The target was a DUF2288 family protein from the bacterium Pleionea, shown here as a chain that may be only one domain of it. The binder was an antibody Fv, with a heavy chain (VH) and a light chain (VL). Every structure and every binding effect described here was computed; none was measured. Residues were numbered sequentially along each chain shown.

Target: MSSDNTPESVTDKLNLETAVVAWAEIERFFAKGQLYIVEQQQDLISTAARVSNDDKSFIEQQLNNKQLFLPTIDWVKQNCQTDTPFWAVVVAPFVFAQKK

Starting design: VH: QVQLLESGGKLVKPGGSLRLSCAASGFTFSDYDMIWIRQAPGKGLEWISYIESDGFEIIYADSLMGRFTISRDNAKNSLYLQMNSLRTEDTAVYYCARQDVYVSEDEPPRYFIAHWGQGTLVTVSS VL: DIVMTQSPLSLPVTPGEPASISCRSSQSRLHSLGEDTLEWYLQKPGQSPQLLIYLVSKRASGVPDRFSGSGSGTDFTLKISRVEAEDAGVYYCMQNFGDRNTFGGGTKVEIK

Here is the predicted structure of the unmutated complex.
Amino acid sequence: MSSDNTPESVTDKLNLETAVVAWAEIERFFAKGQLYIVEQQQDLISTAARVSNDDKSFIEQQLNNKQLFLPTIDWVKQNCQTDTPFWAVVVAPFVFAQKK
Amino acid sequence: QVQLLESGGKLVKPGGSLRLSCAASGFTFSDYDMIWIRQAPGKGLEWISYIESDGFEIIYADSLMGRFTISRDNAKNSLYLQMNSLRTEDTAVYYCARQDVYVSEDEPPRYFIAHWGQGTLVTVSS
Amino acid sequence: DIVMTQSPLSLPVTPGEPASISCRSSQSRLHSLGEDTLEWYLQKPGQSPQLLIYLVSKRASGVPDRFSGSGSGTDFTLKISRVEAEDAGVYYCMQNFGDRNTFGGGTKVEIK
Repeated sequence: MSSDNTPESVTDKLNLETAVVAWAEIERFFAKGQLYIVEQQQDLISTAARVSNDDKSFIEQQLNNKQLFLPTIDWVKQNCQTDTPFWAVVVAPFVFAQKK
Repeated sequence: QVQLLESGGKLVKPGGSLRLSCAASGFTFSDYDMIWIRQAPGKGLEWISYIESDGFEIIYADSLMGRFTISRDNAKNSLYLQMNSLRTEDTAVYYCARQDVYVSEDEPPRYFIAHWGQGTLVTVSS
Repeated sequence: DIVMTQSPLSLPVTPGEPASISCRSSQSRLHSLGEDTLEWYLQKPGQSPQLLIYLVSKRASGVPDRFSGSGSGTDFTLKISRVEAEDAGVYYCMQNFGDRNTFGGGTKVEIK
């Protein structure tokens, strides 16, 4: 009976911690393999909350369907310029970002 | 050729301090993240600290309890580990290592460690 | 809080025979996101560790093809198809998160 890690309470916290950032601000996490892209039709905050709670079946499904993915260099070349805006939220050690 | 050479290991009393150095050559040091790893005599390998190429991010293993400080001087191609409040369990060979990156345009970048120094022995004993 | 557990701890092998070393990661927060960053090292007596395998299954430069890595999820394996005398030493797995790394406890391979 813990309310601190319920999906709703984690979602509220992550919503407050979500920011709009430029690609240049998150590029270092891409270089480390710590940046995950959330596909445009997915909910960034809900996805981050499920990852924060280590929902393994959800994570596996998202990765398999490419709804959550590590970007490649080719993807970055096609989708990112220095000032391209992203919604971003941190679930350490990873950053989750969605193109704005 | 990539070369990493640790130095500064010696015998120190418990509670003492010691600074280790790692001299880098054969590559552009400022392009690479760096790592300290240690190995107690007869024991396994333990990662202890990481520093990003520009020094922006620094991470320590929890076991250090704030007693060690990693730093780098990119102008001197040097990595450092300042060790304070030394304990007998800090007795180990200390290695520096370079964080390498696997790069392919159709795969995500991923890190690995291919280059290690020869190590320097720190002994903490009364 | 990832723990890497290796088995066996000690592995005596007759030259020319195969060897297999197991590495298992604990189930901890976010470990499933880092599963493809598993590395294998050999530390020969008196030497620094040398990279054998990275990204689960890629052989490092100069590593003979008798070494192979495999695995997924939490379970990973290093195989040596025909052990040679020069293969003696301690083998370590490591999970690499870029800014954090966790080593297994090691497996000592002895040539008999």

The site combined charged and greasy surface. One target helix offered R28, F30, A31 and K32, and a second offered K56, I59, E60 and L63. Strand residues Y36, V91, F94 and F96 added aromatic and nonpolar surface, and nearby loops completed the site. In the starting model, acidic VH residues E52, D54 and E57 faced the target's R28 and K32, while prolines P108 and P109 rested on L70, F30 and A31. On the VL side, L30 and L33 met the nonpolar surface around V51 and F94. This design was the first template.

## Variant 1: VL S28A/L33F

This pair of mutations was predicted to be damaging, so the template stayed. Both sit in CDR-L1. In the template, VL L33 nestled against the target's Y36, I59, L63 and F94, with its backbone hydrogen-bonded to Y36; VL S28 only grazed D54 and K56. The variant's model gave neither new residue a dependable position. Perhaps the bulkier phenylalanine did not suit leucine's place, but the pair was not separated.

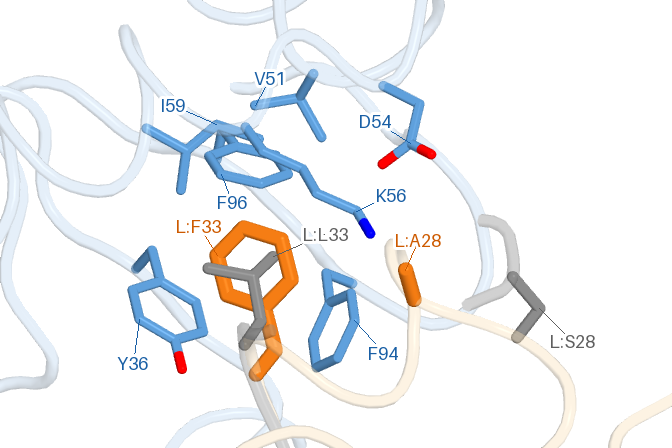
VL S28A and L33F, with the old side chains in gray, the new ones in orange and target residues including Y36, I59 and F94 in blue. These views use one predicted model apiece and draw its polar contacts as dashes; the text goes by what most predictions agree on, which may be fewer bonds.

## Variant 2: VH E107N/VL S32L

The predicted effect was negative, and the template was kept. VL L32 gained packing on the target's I59, which S32 had only grazed, and VH Y111 gained a hydrogen bond to the backbone of A31. Against that, VH N107 held no lasting contact, VH E105 lost its backbone pairing with I73, and VL L30 no longer packed on V51. Those losses may have outweighed the gains, though the contacts could not say which mutation was responsible.

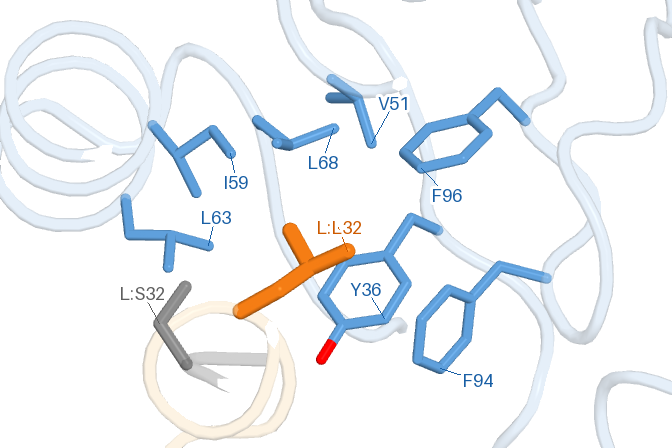
VL S32L, shown with target residues including I59, L63 and F94.

## Variant 3: VH D54E/F56L

Together, these CDR-H2 mutations were predicted to be severely damaging, and the template did not change. VH D54 had formed a salt bridge with the target's R28, and VH F56 had packed on the same arginine. Neither replacement could be placed with confidence. Glutamate keeps the negative charge but is longer, so charge alone may not have been enough here.

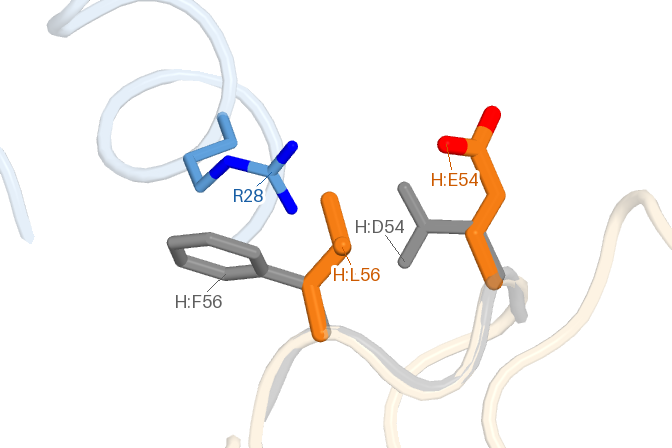
VH D54E and F56L beside the target's R28, with the variant laid onto the earlier design's pose.

## Variant 4: VH P109L/VL S32P

A strongly harmful effect was predicted, leaving the template in place. VH P109, in CDR-H3, had packed on the target's F30 and A31; VL S32 had made only slight contact with I59. The model settled on no reliable position for either new residue. Swapping proline for leucine, or serine for proline, changes how freely a loop can bend, which may have mattered at either position.

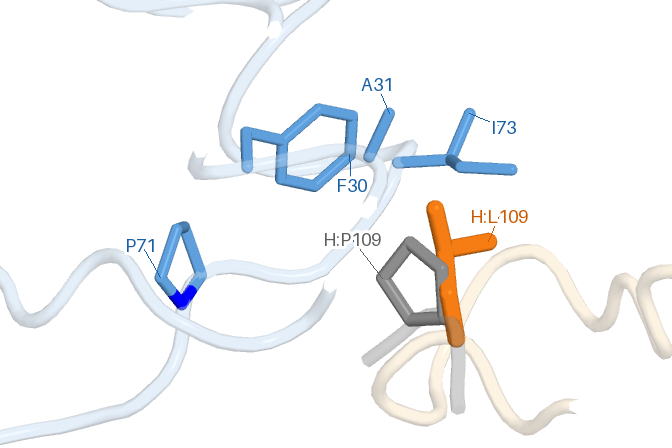
VH P109L, with the target's F30, A31, P71 and I73.

## Variant 5: VL L30F/G34I

This CDR-L1 pair was predicted to be highly advantageous and became the new template. VL L30 had packed on the target's V51 and F94; F30 reached V91 and P93 as well, and its backbone hydrogen-bonded to D54. VL G34 had made no lasting contact, whereas I34 packed on F94. VH R110 also gained a hydrogen bond to the backbone of G33, while VL F97 and D99 lost theirs to Q34. The added nonpolar surface probably suited this greasy patch, but the pair shared the credit.

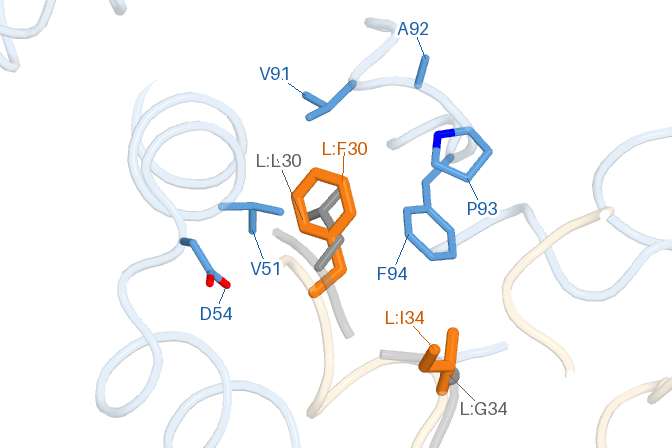
VL L30F and G34I against target residues V51, D54, V91, A92, P93 and F94.

## Variant 6: VH V103K/Y111T/VL S32L/F97L

The four mutations were predicted to be helpful together, and they were carried into the template. VL L32 packed on the target's K56, I59 and E60, replacing a hydrogen bond from S32 to E60. VL L97 gave up F97's packing on F94 but formed a backbone hydrogen bond to Q34. VH T111 still packed on K32, as Y111 had, and VH K103 remained only close to I73. Leucine's nonpolar cover over I59 may have contributed; the test did not isolate it.

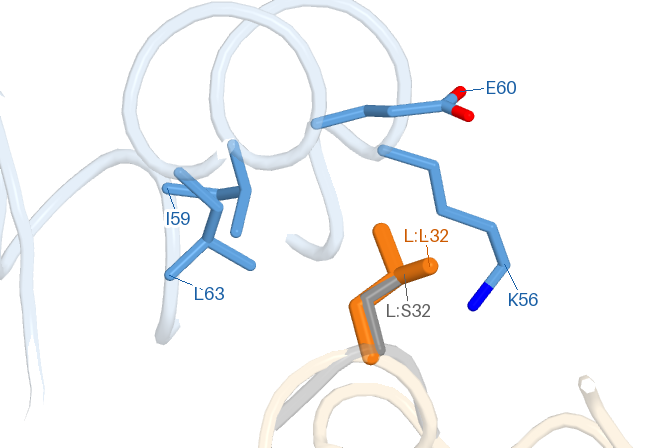
VL S32L over the target's K56, I59, E60 and L63.

## Variant 7: VH D106Q/VL S28F/L32G/L97V

These mutations were predicted to be harmful, and the template remained. VH Q106 gained a hydrogen bond to the target's D74, and VL V97 kept the backbone bond to Q34 while adding packing on P93. But VL F28 lost the backbone hydrogen bond that S28 had made to K56, and G32 gave up leucine's packing on K56, I59 and E60. Glycine has no side chain to cover that surface, a plausible part of the cost.

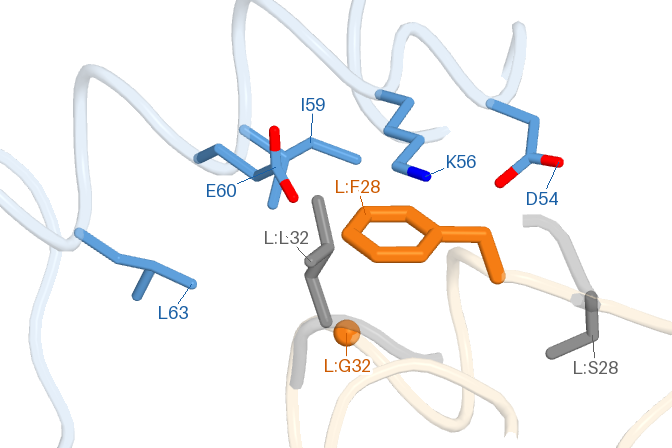
VL S28F and L32G near the target's D54, K56, I59, E60 and L63.

## Variant 8: VH F56V/T111Y/VL L32I/R100L

The predicted effect was strongly negative, and the template held. VH V56 lost phenylalanine's packing on the target's R28, whereas Y111 still packed on K32. VL I32 kept K56 and I59 but not E60, and VL L100 lost R100's slight contact with P93. Valine's smaller side chain may have left R28 less covered, though the modest contact changes did not fully explain so large a drop.

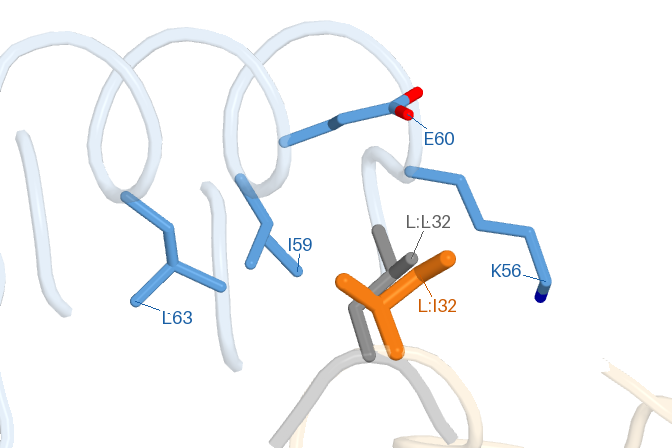
VL L32I, with the target's K56, I59, E60 and L63.

## Variant 9: VH E52Y/R110K

Tested together, these mutations were predicted to be damaging, so the template stood. VH E52 had made salt bridges with the target's R28 and K32; Y52 packed on both but could not replace the charge. VH K110 came near G33 and L70 without recovering R110's hydrogen bond to the backbone of G33. Losing a negative charge opposite two positive ones was a likely contributor.

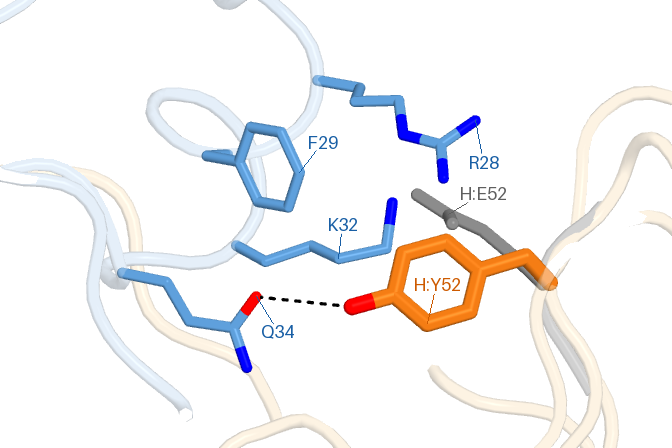
VH E52Y near the target's R28, F29, K32 and Q34, with the old binder laid onto the new pose.

## Variant 10: VH F56Y/R110N

The pair was predicted to be harmful, and the template was unchanged. VH Y56 still packed on the target's R28, but N110 only brushed A31 and lost the hydrogen bond to the backbone of G33. In VL, S28 and H31 lost their hydrogen bonds to K56. Asparagine is shorter than arginine, which may explain the missing bond to G33.

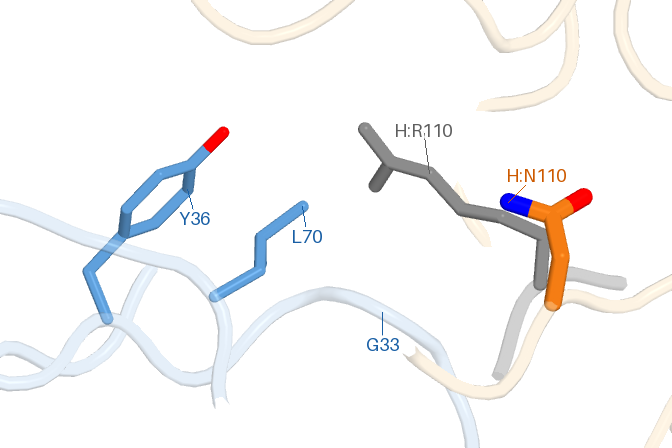
VH R110N, with the target's G33, Y36 and L70.

## Variant 11: VH R110K/VL S28L/R29E/F30Y

This combination was predicted to be damaging and was not carried forward. VH K110 again lacked the hydrogen bond to the target's G33. VL L28 lost its backbone bond to K56, and E29 lost R29's hydrogen bonds and packing at S52. VL Y30 kept much of phenylalanine's packing, including V51 and F94, but not that on A92 and P93. Glutamate also placed a negative charge near the target's D54, a likely mismatch.

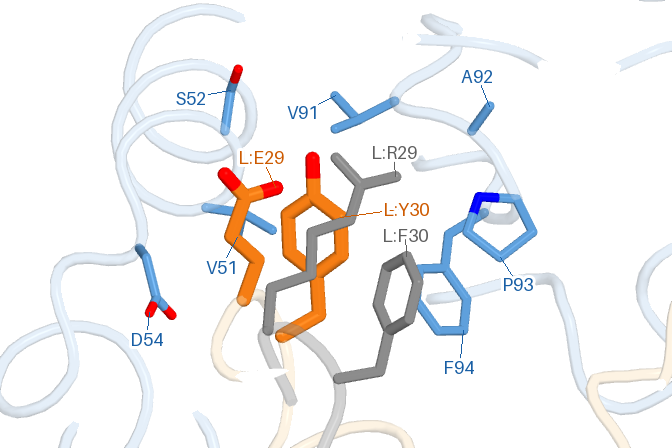
VL R29E and F30Y around target residues including S52, D54, V91 and F94.

## Variant 12: VH S104T/VL R29Y/F30L/D99W

The predicted effect was severely damaging, so the template stayed put. VL L30 packed only on the target's F94, where F30 had also covered V51, V91, A92 and P93. VL Y29 exchanged R29's bonds at S52 for others at D54 and A92, and W99 packed on Q34 and P93 in place of D99's hydrogen bond to Q34. VH T104 changed little. Leucine's smaller side chain may have left the greasy patch less covered.

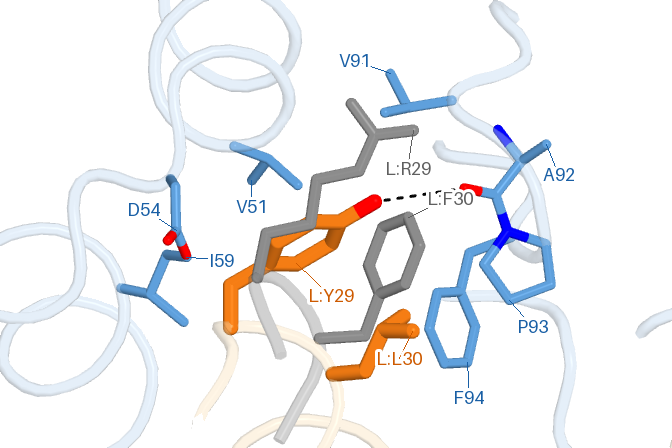
VL R29Y and F30L near target residues including V51, D54, A92 and F94.

## Variant 13: VH Y50W/E107Y/P108F/VL L32W

These four mutations were predicted to be highly damaging, and the template was retained. They put at risk VH Y50's hydrogen bond to the target's K32, VH P108's packing on L70 and T72, and VL L32's packing on K56, I59 and E60. None of the new side chains could be placed reliably. All four were large aromatics, so crowding was possible, but the model could not show where.

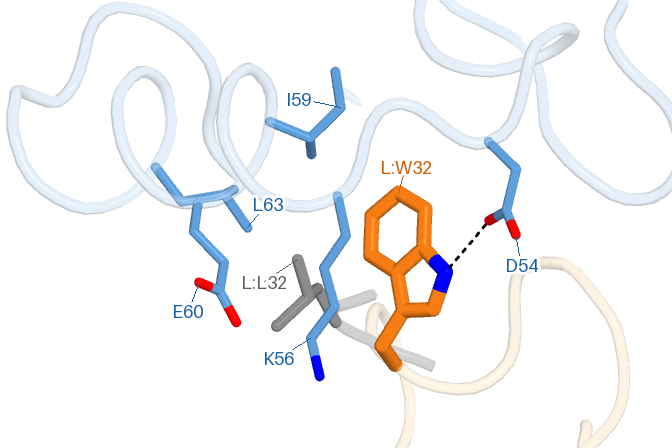
VL L32W, with the target's D54, K56, I59, E60 and L63.

## Variant 14: VH V101I/R110G

The pair was predicted to be harmful, leaving the template as it was. VH I101 gained packing on the target's A31, and K103 gained packing on I73. VH G110, however, had no side chain with which to replace R110's hydrogen bond to the backbone of G33. That loss may have outweighed the new packing.

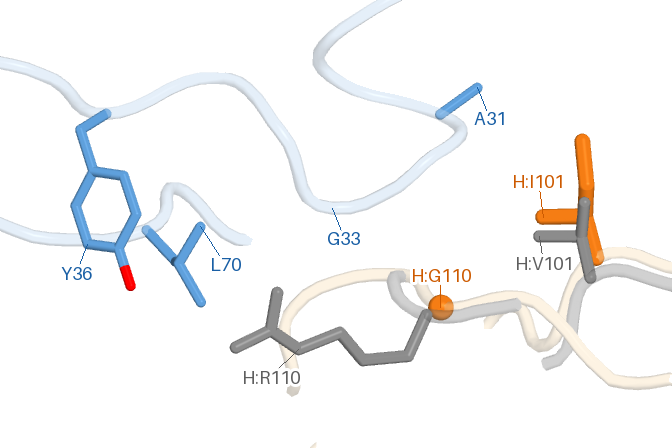
VH V101I and R110G near the target's A31, G33, Y36 and L70.

## Variant 15: VH R110L/VL Q27E

A negative effect was predicted here, and the template persisted. VH L110 made no lasting contact, and VL E27 lost Q27's backbone hydrogen bond to the target's K56. VH Y50, P108 and T111 also lost contacts with K32 or T72. Leucine cannot hydrogen-bond through its side chain, which would account for the lost link to G33.

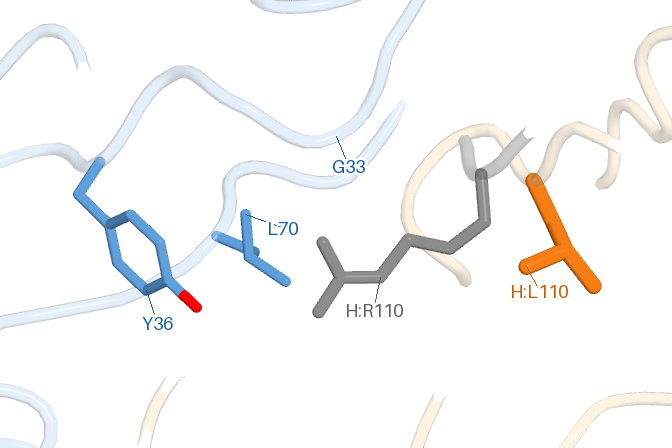
VH R110L, with the target's G33, Y36 and L70.

## Variant 16: VH D54Y/VL L33H

Both mutations together were predicted to be severely harmful, and the template was not replaced. VH Y54 lost the salt bridge to the target's R28, and neighboring E52 lost its salt bridges to R28 and K32. VL H33 kept none of leucine's contacts with Y36, L63 and F94. Removing the acid at VH 54 probably weakened the charge pairing, but histidine's share could not be separated.

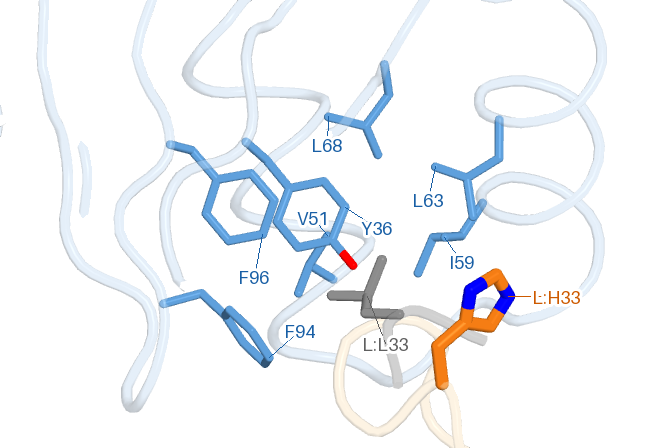
VL L33H among target residues including Y36, L63 and F94.

## Variant 17: VH R110I/VL S28N

This pair was predicted to be damaging, and the template went unchanged. VH I110 lost the hydrogen bond to the backbone of the target's G33, and VL N28 lost the backbone bond to K56, touching D54 only lightly. VL D99 gained a salt bridge with K32, yet VH Y50 and T111 lost their contacts there. Isoleucine's nonpolar side chain could not replace arginine's hydrogen bond.

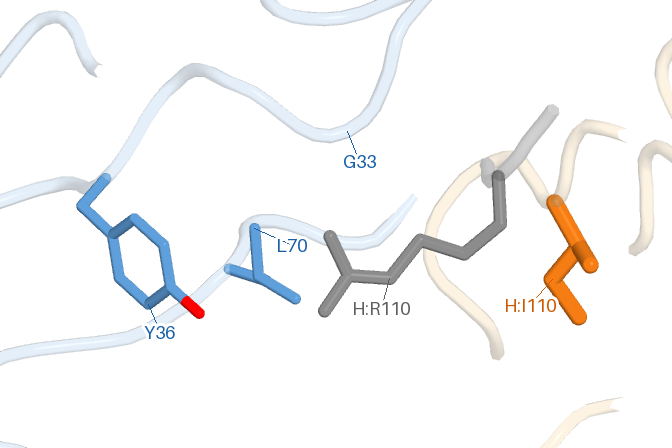
VH R110I, with the target's G33, Y36 and L70.

## The best design and what the target wanted

The best predicted design was the template set by variant 6, which also carried the mutations of variant 5.

Final design: VH: QVQLLESGGKLVKPGGSLRLSCAASGFTFSDYDMIWIRQAPGKGLEWISYIESDGFEIIYADSLMGRFTISRDNAKNSLYLQMNSLRTEDTAVYYCARQDVYKSEDEPPRTFIAHWGQGTLVTVSS VL: DIVMTQSPLSLPVTPGEPASISCRSSQSRFHLLIEDTLEWYLQKPGQSPQLLIYLVSKRASGVPDRFSGSGSGTDFTLKISRVEAEDAGVYYCMQNLGDRNTFGGGTKVEIK

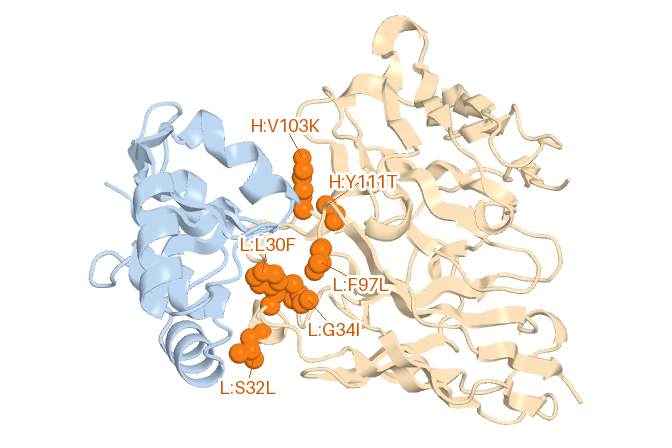
The whole final complex, with the target in pale blue, the binder in pale orange and the side chains that differ from the start as orange spheres.

The predictions favored acidic VH side chains facing the target's R28 and K32. E52, D54 and E57 filled that role, and changing E52 or D54 coincided with losses, even when D54 became glutamate. Phenylalanine at VH 56 was the best choice seen beside R28. Compact prolines at VH 108 and 109 were also favored, though their replacements were tested only in company.

At VH 110, arginine was favored for its side-chain hydrogen bond to the backbone of G33. Every replacement tried lost that bond and accompanied a worse prediction, but always alongside another mutation.

In VL, the greasy surface around V51, V91 and F94 favored phenylalanine at 30, leucine at 33 and isoleucine at 34. Leucine at 32 suited the surface around K56 and I59 in the improved template, although it had not helped in the earlier one. Serine at 28 and arginine at 29 were worth keeping for their hydrogen bonds to K56 and S52.

The predictions therefore advised against losing the acids opposite R28 and K32, placing a negative charge at VL 29 near the target's D54, or trimming the nonpolar side chains at VL 30 and 32. Because the mutations were always tested in combination, these remained leanings rather than rules for any single position.